# Questions and answers on an antibody Fv against an arginosuccinate synthase-like domain

The target is an arginosuccinate synthase-like N-terminal domain-containing protein from Eumetazoa.

Target sequence: MAEPPCKKPNKDGEPQIVVLAYSGGLDTSCILLWLIEQGYDVIAYTADVGQDDDFEEIRTKALKVGAKKVIHSSEVAQST

Starting antibody, VH and VL each numbered sequentially from 1: VH: QVQLQQPGAELVKPGASVKLSCKASGYTFTNAFMHWVKQRPGHGLEWIGEIFPLLNYINYNEKIQKKATLTADKSSSTAFMQLSSLTSEDSAVYYCAREYVAQGNSVWGAGTTVTVSS VL: DILLTQSPAILSVSPGERVSFSCRASQSVYGYLHWYQQRTNGSPRLLIKYATELHSGIPSRFSGSGSGTDFTLSINSVESEDIANYYCQQVYSSRPTFGSGTKLEIK

A model of the two together, with the target as the first chain:
């Protein structure tokens, strides 16, 4: 029964947008698809937590599932 | 009505800095990406970077010399781009453009013409 | 780094003719490509989103097609107000790039 966060419709015609922390893993990919099926436009956010994952591979996967935009931390905390 | 207001012109000396403004109205400022694009005379469009004020997310074009610093003032709904160490190659029109998610750069300012004159 | 090559650099057509603009990407951008119009002394104007989707308020004479590396913008009956430069933009990568542009002239 839980409602997704930031789900209130915008009656002024703007799309409903959700920012999803996305890892490229099965769990977050299922959540991404579910949000899309609920009618949200999804921004996939890849948090830089020191993973060695290929961010371009994760970006591609999010876009293929249906995310509208993917953002990365271009200011990588690991490199400060 | 979504609008982006930019000053029309800035005249600056070589080596100086300039801070360009882009005042937004007609939408929730923090919920859209603001892009900055450079266009030199006789050249195409060059993407400089983007800022997403809601998350304090900033992404710069890594393939050009770092000249720009992007900021946003949420209270005035204004995005800023500071350009530093100006040379004649920085003389150009600088556009701000708003991207609402999945919509591309659907709203553009009129551009600020920066002239770097010795 | 994704290069977008637009050809030809200049298209010269008569009013009422169909015209097509080509954009070729150096690697696949799938469908993540937008088209813009820029009239002389004007700001860019979004025409087509995601290769094929007509932006709200854009005349239906404009259309887009293609995917992967080869994209086409078409105007099925050119009008004098269509004199402009036309740019493609890829938004597949985290660093969007614009094409080199094609200038449309009316004979």
């Amino acid at each position: 029964m839980a409602e997704p966060p930031c789900k209130k419709p915008n009656k002024d015609g703007e799309p409903q947008i959700v920012v999803l922390a996305y890892s490229g893993g099965l769990d977050t990919s299922c959540i991404l698809l579910w949000l899309i099926e609920q009618g949200y436009d999804v921004i996939a956010y890849t948090a830089d937590v020191g993973q060695d994952d290929d961010f371009e591979e994760i970006r591609t996967k999010a876009l293929k599932v249906g995310a509208k935009k993917v953002i990365h931390s271009s200011e990588v905390a690991q490199s400060t | 009505q979504v609008q982006l207001q930019q000053p029309g012109a800035e005249l600056v000396k070589p080596g100086a800095s300039v801070k360009l403004s882009c005042k937004a109205s007609g939408y929730t400022f923090t919920n859209a990406f603001m892009h900055w694009v450079k266009q030199r005379p006789g050249h195409g469009l060059e993407w400089i970077g983007e800022i997403f004020p809601l998350l304090n997310y900033i992404n710069y074009n890594e393939k050009i010399q770092k000249k720009a610093t992007l900021t946003a003032d949420k209270s005035s709904s204004t995005a800023f781009m500071q350009l530093s160490s100006l040379t004649s190659e920085d003389s150009a029109v600088y556009y701000c453009a708003r991207e609402y998610v999945a919509q591309g750069n659907s709203v553009w300012g009129a551009g600020t013409t920066v002239t770097v004159s010795s | 780094d994704i290069l977008l090559t637009q050809s030809p650099a200049i298209l010269s057509v008569s009013p009422g003719e169909r015209v097509s603009f080509s954009c070729r990407a150096s690697q696949s951008v799938y469908g993540y490509l937008h088209w813009y119009q820029q009239r002389t002394n004007g700001s860019p104007r979004l025409l087509i989103k995601y290769a094929t989707e007509l932006h709200s308020g854009i005349p239906s004479r404009f259309s887009g097609s293609g995917s992967g590396t080869d994209f086409t913008l078409s105007i099925n009956s050119v009008e004098s107000e269509d004199i402009a430069n036309y740019y493609c933009q890829q938004v597949y990568s985290s660093r969007p790039t614009f094409g080199s542009g094609t200038k449309l002239e009316i004979k």

Nobody has measured binding here: every structure and every ranking below is the computed output of a structure prediction model.

## CDR-H1 and its neighbours

What happens to the starting design, which is the current lead, when VH takes the swaps F33W and I58Q?

The design ranks worse, and the lead stays as it was. In the lead, F33 in CDR-H1 lies against the target's K69 and I71, while I58 in CDR-H2 only grazes the target's E75. With both swaps in place, the model gives no trustworthy position for either new side chain. Tryptophan is bulkier than phenylalanine and may not fit the same space, but the two swaps came together, so neither can be blamed alone.

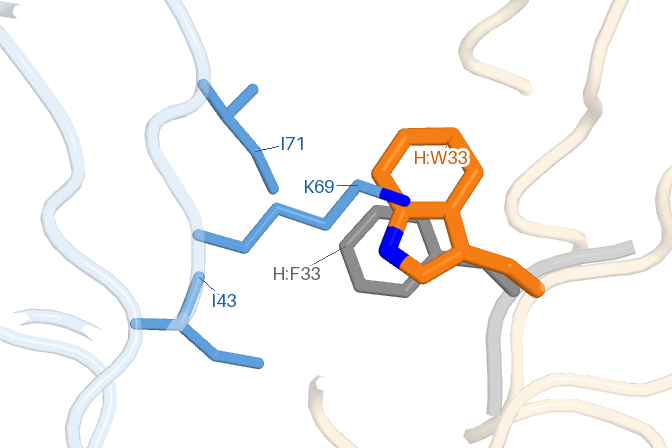
VH F33W beside the target's I43, K69 and I71, with the old side chain in gray, the new one in orange and the target's residues in blue. Only one of the repeated predictions is pictured each time, with dashes for its possible hydrogen bonds; the text counts only contacts that most of the models share.

What if position 33 becomes small and polar instead, with VH F33T joined by V101T in CDR-H3?

Predicted binding is essentially unchanged, and the lead is kept. T33 trades the packing on K69 and I71 for a hydrogen bond to K69. V101 had rested on the target's I17 and I43, whereas T101 just brushes K68. The antibody also shifts on the target. VH E99 loses its packing on K69 and Y100 its packing on I17, while in VL the backbone of V91 bonds to R59, Y92 packs on T60 and S94 bonds to E56. The new polar contacts may roughly pay for the lost greasy ones.

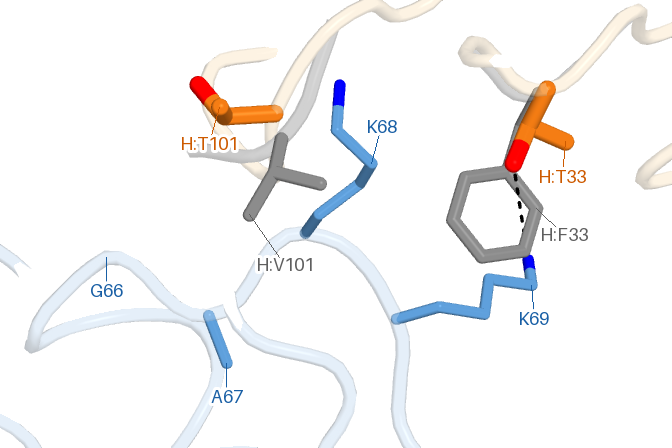
VH F33T and V101T near the target's G66, A67, K68 and K69, with the old binder laid onto the new pose.

## CDR-H3 and the VL loops

Does a larger greasy residue at VH 101 help, in a design that pairs V101L with VL Y32W?

It ranks about the same as the current lead, which therefore stands. L101 keeps the contacts with I17 and I43 and adds K68 and K69. In CDR-L1, Y32 both packs on the target's L63 and hydrogen-bonds to that residue's backbone; W32 keeps the packing and loses the bond. The extra contact on one side may offset the loss on the other.

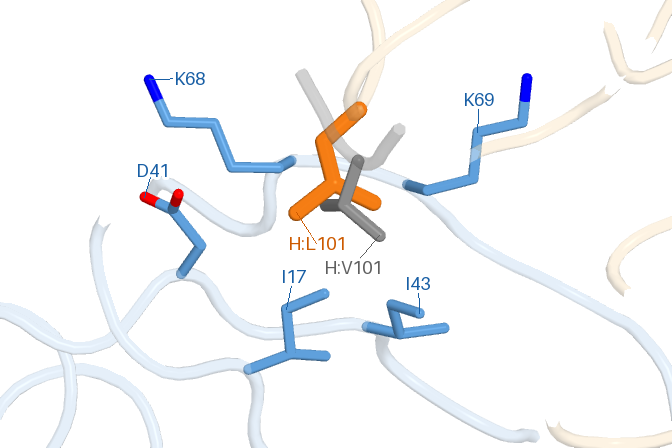
VH V101L with the target's I17, D41, I43, K68 and K69.

And if VH 101 becomes proline, V101P, while VL 32 becomes phenylalanine, Y32F?

This design ranks better and becomes the current lead, so P101 and F32 are carried forward. P101 still sits on I17 and I43. F32 still packs on L63, though without tyrosine's hydroxyl it no longer bonds to the L63 backbone. Nearby, VL Y92 now also packs on T60. Proline is stiffer than valine and may hold the loop in a suitable shape, but the pair was tried as one, and the contacts alone do not settle which swap matters.

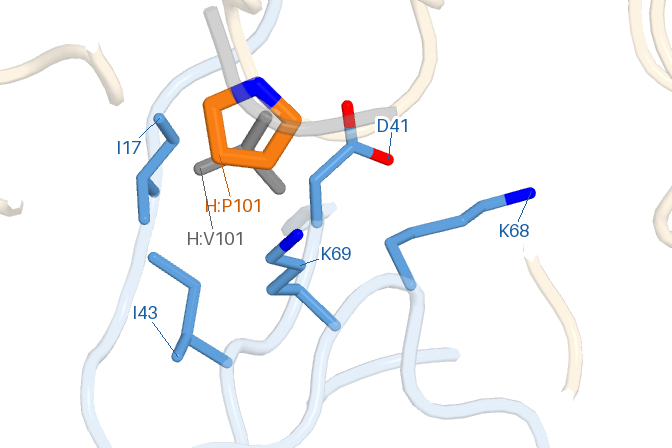
VH V101P with the target's I17, D41, I43, K68 and K69.

How does that lead respond to a long charged side chain at VH 101, P101R, together with a smaller one at VL 32, F32V?

The pair is predicted to be very harmful: the design ranks far worse and is dropped. P101 had been resting on I17 and I43, and F32 on L63. The model finds no reliable place for either replacement. Arginine's positive charge is a poor match for two isoleucines, which probably contributes, though valine's smaller surface against L63 may matter as well.

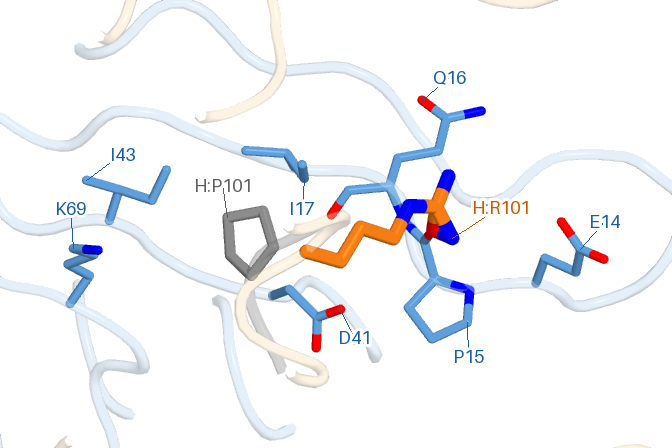
VH P101R among the target's E14, P15, Q16, I17, D41, I43 and K69.

Would an uncharged but flexible residue do, as in VH P101M, alongside VL S94D in CDR-L3?

The design ranks worse, so P101 and S94 remain. M101 does keep its packing on I17 and I43, so the direct contact at 101 does not explain the drop. S94 had grazed the target's F55 and R59; D94 merely grazes R59, with no salt bridge formed. Elsewhere F32 adds packing on K68, and the side chain of VL Y50 bonds to the K68 backbone. Against that, VH F52 comes off I43, VH N56 loses a backbone-to-backbone bond with A77, and VL Y92 leaves T60. Those wider losses may be what costs the design.

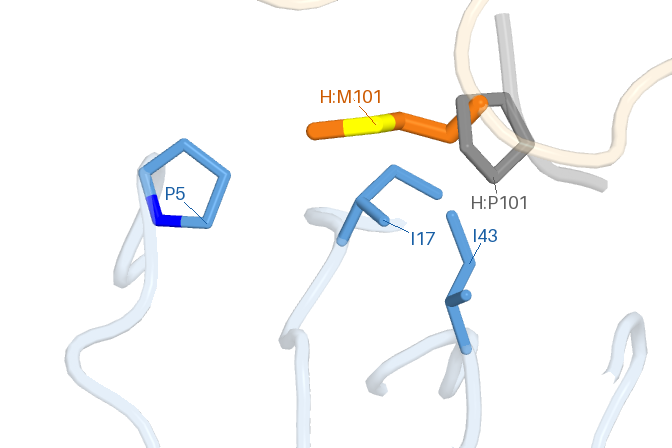
VH P101M near the target's P5, I17 and I43, with the old binder laid onto the new pose.

## CDR-H2 and CDR-L3

What do the two CDR-H2 swaps F52E and L55F do to the current lead?

Predicted binding is greatly reduced, and the lead does not change. F52 packs on the target's I43, and L55 on Y45. Neither E52 nor F55 receives a confident position. Placing a negative charge where an aromatic ring met an isoleucine is the likelier problem, since F55 at least stays greasy, but the pair leaves that unproven.

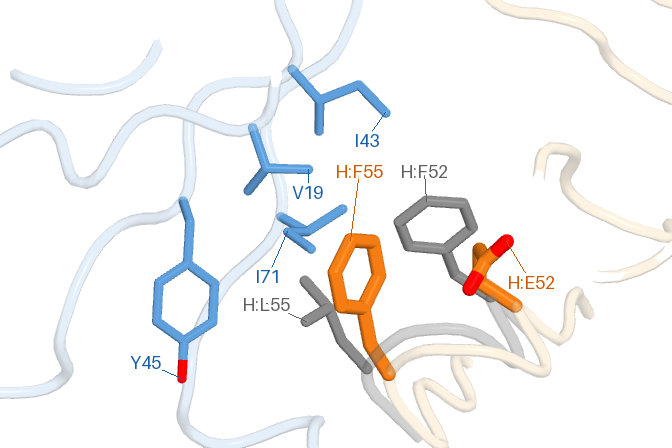
VH F52E and L55F near the target's V19, I43, Y45 and I71.

Can a positive charge make use of the target's E75, with VH Y57R, while VL Y92F removes a hydroxyl from CDR-L3?

The design ranks lower than the lead and is not kept, even though R57 gains a good deal. Y57 packs on I71 and E75; R57 touches I71, H72, S73 and E75, forms a salt bridge with E75, and bonds through its side chain to the backbones of H72 and S73. On the VL side, Y92 bonds to T60 and packs on it, and F92 loses both, keeping its packing on L63 and its backbone bond to R59. The loss at T60 may outweigh the gains, but the contacts do not clearly explain the result.

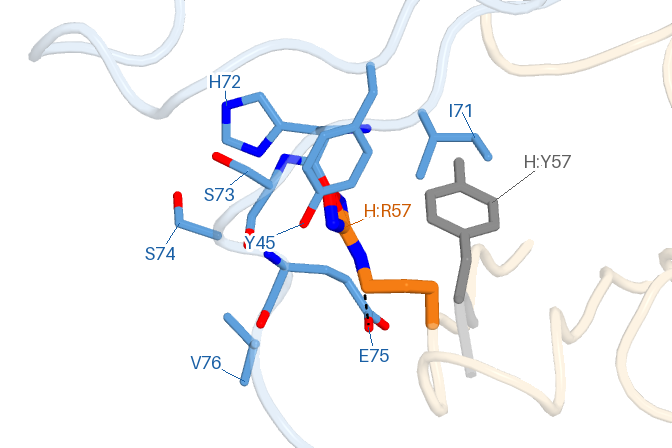
VH Y57R with the target's Y45, I71, H72, S73, S74, E75 and V76.

## CDR-H3 around K69

Is the negative charge at VH 99 needed, or can E99Q replace it, in a design that also carries L54Y in CDR-H2?

The combination is predicted to be helpful: it ranks better and becomes the current lead, now with Y54 and Q99. E99 packs on K69 and forms a salt bridge with it. Q99 keeps the packing and swaps the salt bridge for a hydrogen bond. Position 54 has no steady contact with the target before or after. K69 may need no second acidic partner, given that VH E50 pairs with it in the starting design, yet nothing in the contacts shows why the new version should be better, or which swap deserves the credit.

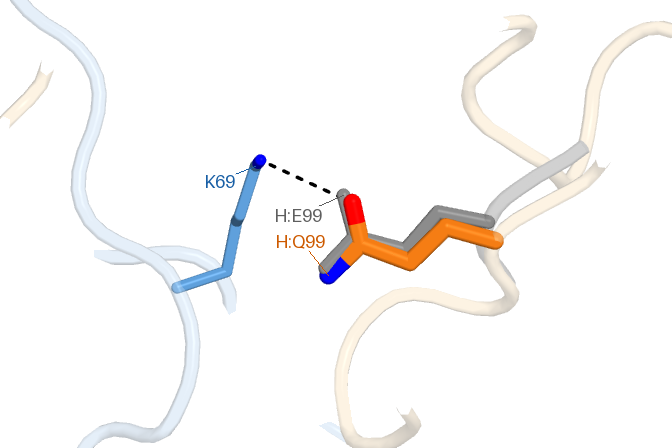
VH E99Q beside the target's K69.

What follows from VH H35Y in CDR-H1 together with VL Y50D in CDR-L2?

Predicted binding is about the same, so H35 and Y50 stay. Position 35 grazes K69 with either residue. Y50 packs on K68, while D50 makes no steady contact despite its opposite charge. Other residues rearrange: VH T28 bonds to E14 through both backbone and side chain, and Y100 packs on P15, but Q99 loses its bond and its packing on K69, and Y100 its bond to N10. These gains and losses may simply cancel.

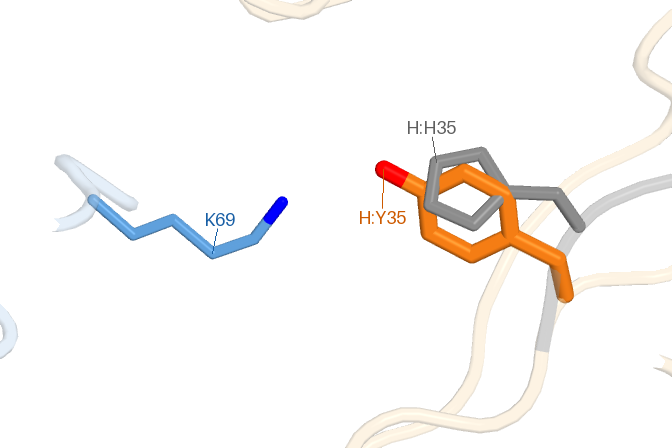
VH H35Y beside the target's K69.

## CDR-H2 and CDR-H1

How much does the shape of the greasy side chain at VH 52 matter, when F52L is tried with Y57H?

The design ranks far worse, and the lead holds. F52 packs on I43, which L52 only grazes. Y57 reaches I71, E75 and V76, whereas H57 keeps I71 alone. Leucine is greasy too but lacks the broad aromatic ring, which may be why the contact with I43 fades. The share owed to histidine cannot be told from this pair.

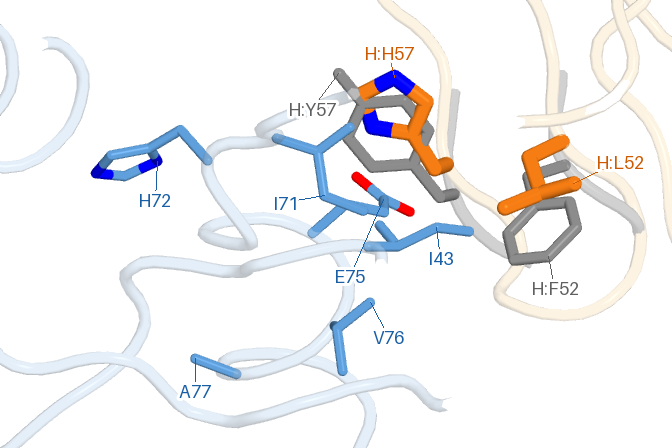
VH F52L and Y57H near the target's I43, I71, H72, E75, V76 and A77.

Do the polar contacts near the target's N-terminal end matter, if VH takes T28P in CDR-H1 and Q103N in CDR-H3?

The swaps are predicted to be harmful: the design ranks worse and is set aside. T28 bonds to the target's D12 through both backbone and side chain, and Q103 bonds to E14. P28 and N103 have no steady contact at all. VH Y100 also loses its bond to N10, and VL Y50 its packing on K68. Proline has no hydroxyl and asparagine is shorter than glutamine, which plausibly accounts for the missing bonds.

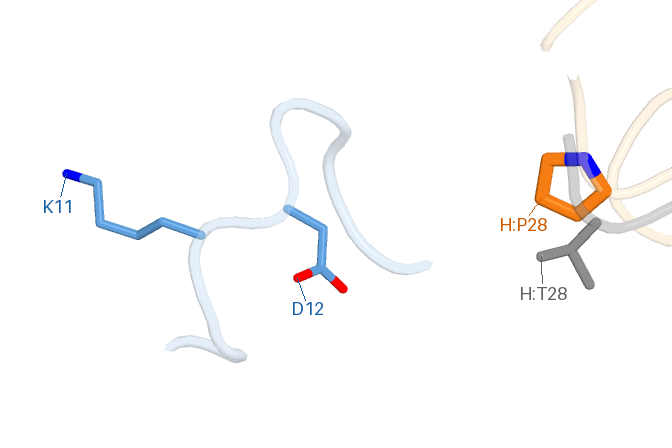
VH T28P near the target's K11 and D12.

What if a charge enters CDR-H1 through VH N31D while CDR-H2 is trimmed by L55V?

Predicted binding falls sharply, and the lead is retained. N31 packs on I17, but D31 scarcely meets it. L55 lightly touches V19, I71 and V76; V55 touches only I71, just as lightly. A negative charge beside an isoleucine is a plausible cause, although the trimmed residue could share in it.

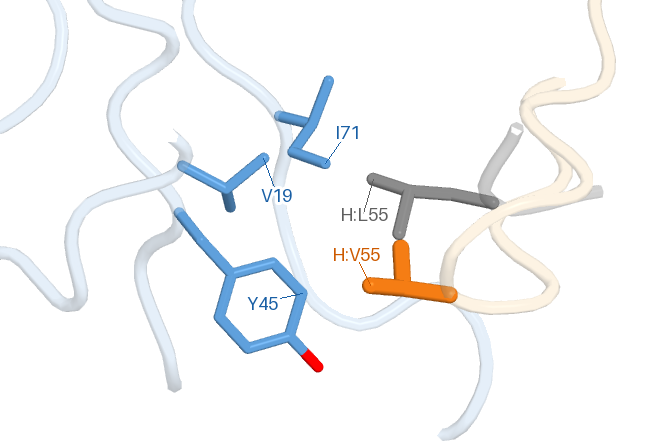
VH L55V near the target's V19, Y45 and I71.

## CDR-H2 with CDR-L1 and CDR-L3

What does histidine at VH 57 do in different company, with Y57H now joined by VL Y30W?

This design ranks better and becomes the current lead, carrying H57 and W30. H57 keeps I71 and E75 and gives up V76. In CDR-L1, Y30 packs on K64 and bonds to it; W30 drops the bond but packs on T60, L63 and K64. T28 now bonds to E14 through backbone and side chain. There are costs: Y100 loses its bond to N10 and its packing on E14 and I17, and E50 comes close to the like-charged E75. Tryptophan's larger aromatic surface may help, though the pair does not isolate it. Since Y57H is also present here, histidine need not be what sank the earlier design with F52L.

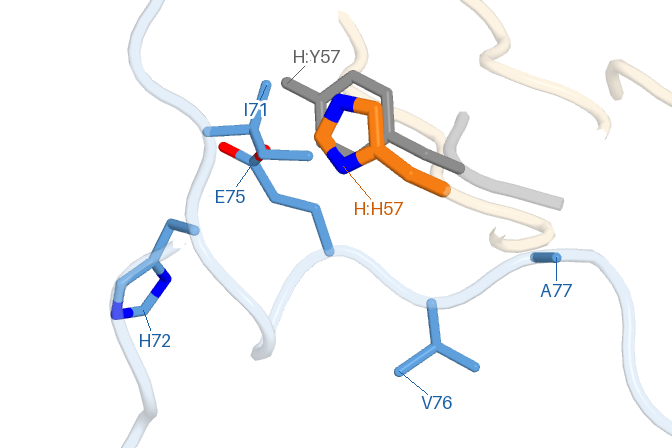
VH Y57H with the target's I71, H72, E75, V76 and A77.

And how does L55V fare away from N31D, when its partner is VL S94T?

It appears harmless: the design ranks about the same, and the lead keeps L55 and S94. Both L55 and V55 pack on V19. S94 grazes E56 and R59, while T94 packs on R59, but the neighbouring S93 loses its backbone bond to R59. Leucine and valine are both greasy, which may be why the exchange matters little. It also shifts suspicion for the earlier sharp fall toward N31D, though the surrounding lead differs.

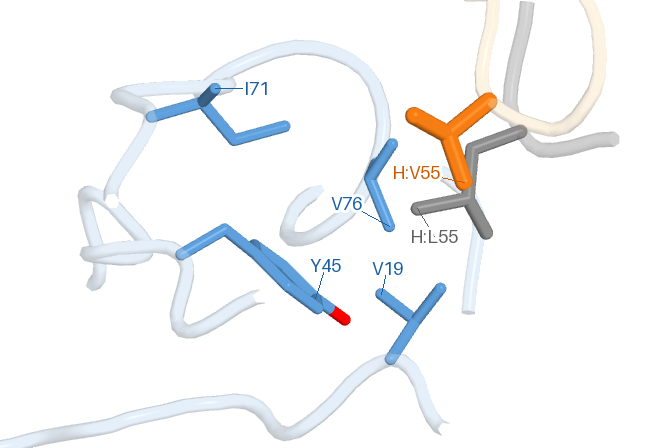
VH L55V with the target's V19, Y45, I71 and V76.

## The whole interface

Which design comes out on top?

It is the one that brought in VH Y57H and VL Y30W, on top of VH V101P, L54Y and E99Q and VL Y32F. It ranks far better than the starting design, with moderate confidence in its predicted interface.

Final design: VH: QVQLQQPGAELVKPGASVKLSCKASGYTFTNAFMHWVKQRPGHGLEWIGEIFPYLNHINYNEKIQKKATLTADKSSSTAFMQLSSLTSEDSAVYYCARQYPAQGNSVWGAGTTVTVSS VL: DILLTQSPAILSVSPGERVSFSCRASQSVWGFLHWYQQRTNGSPRLLIKYATELHSGIPSRFSGSGSGTDFTLSINSVESEDIANYYCQQVYSSRPTFGSGTKLEIK

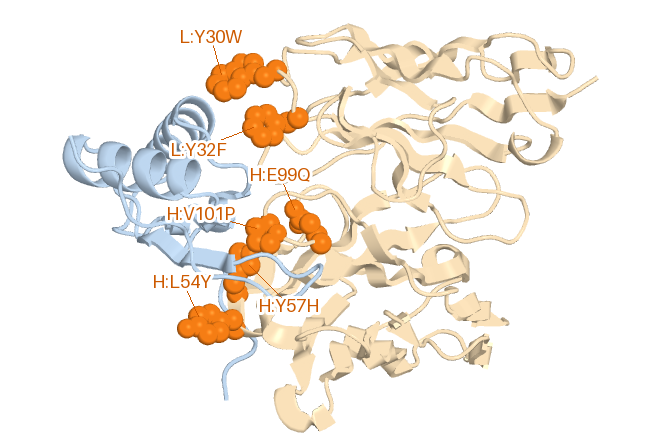
The whole final complex, with the target in pale blue, the binder in pale orange and the side chains that differ from the start as orange spheres.

What does this target want from a binder?

The predictions favor a greasy core at the target's I17, I43 and I71, ringed by polar contacts. For I43, phenylalanine at VH 52 looks best: glutamate and leucine both appear in designs that fall far behind, though never alone. VH 101 suits an uncharged, preferably greasy residue, with proline in the lead; arginine there is best avoided. At VH 33, phenylalanine is a sound choice and tryptophan a doubtful one. VH 55 accepts leucine or valine, and VH 31 is better left without a negative charge.

K69 favors polar partners: glutamate at VH 50 and glutamine at VH 99. Threonine at VH 28 supplies hydrogen bonds that proline cannot. VH 57 works as tyrosine or histidine, while arginine's extra contacts bring no predicted gain in the one pair that tests it.

On the VL side, the target's helix around T60, L63 and K64 favors aromatic residues: tryptophan at 30, phenylalanine at 32 and tyrosine at 92. The backbones of VL 91 to 93 meet R59, so changes that disturb that loop call for care. Most of these lessons rest on paired swaps, so each is a lead for testing rather than a settled rule.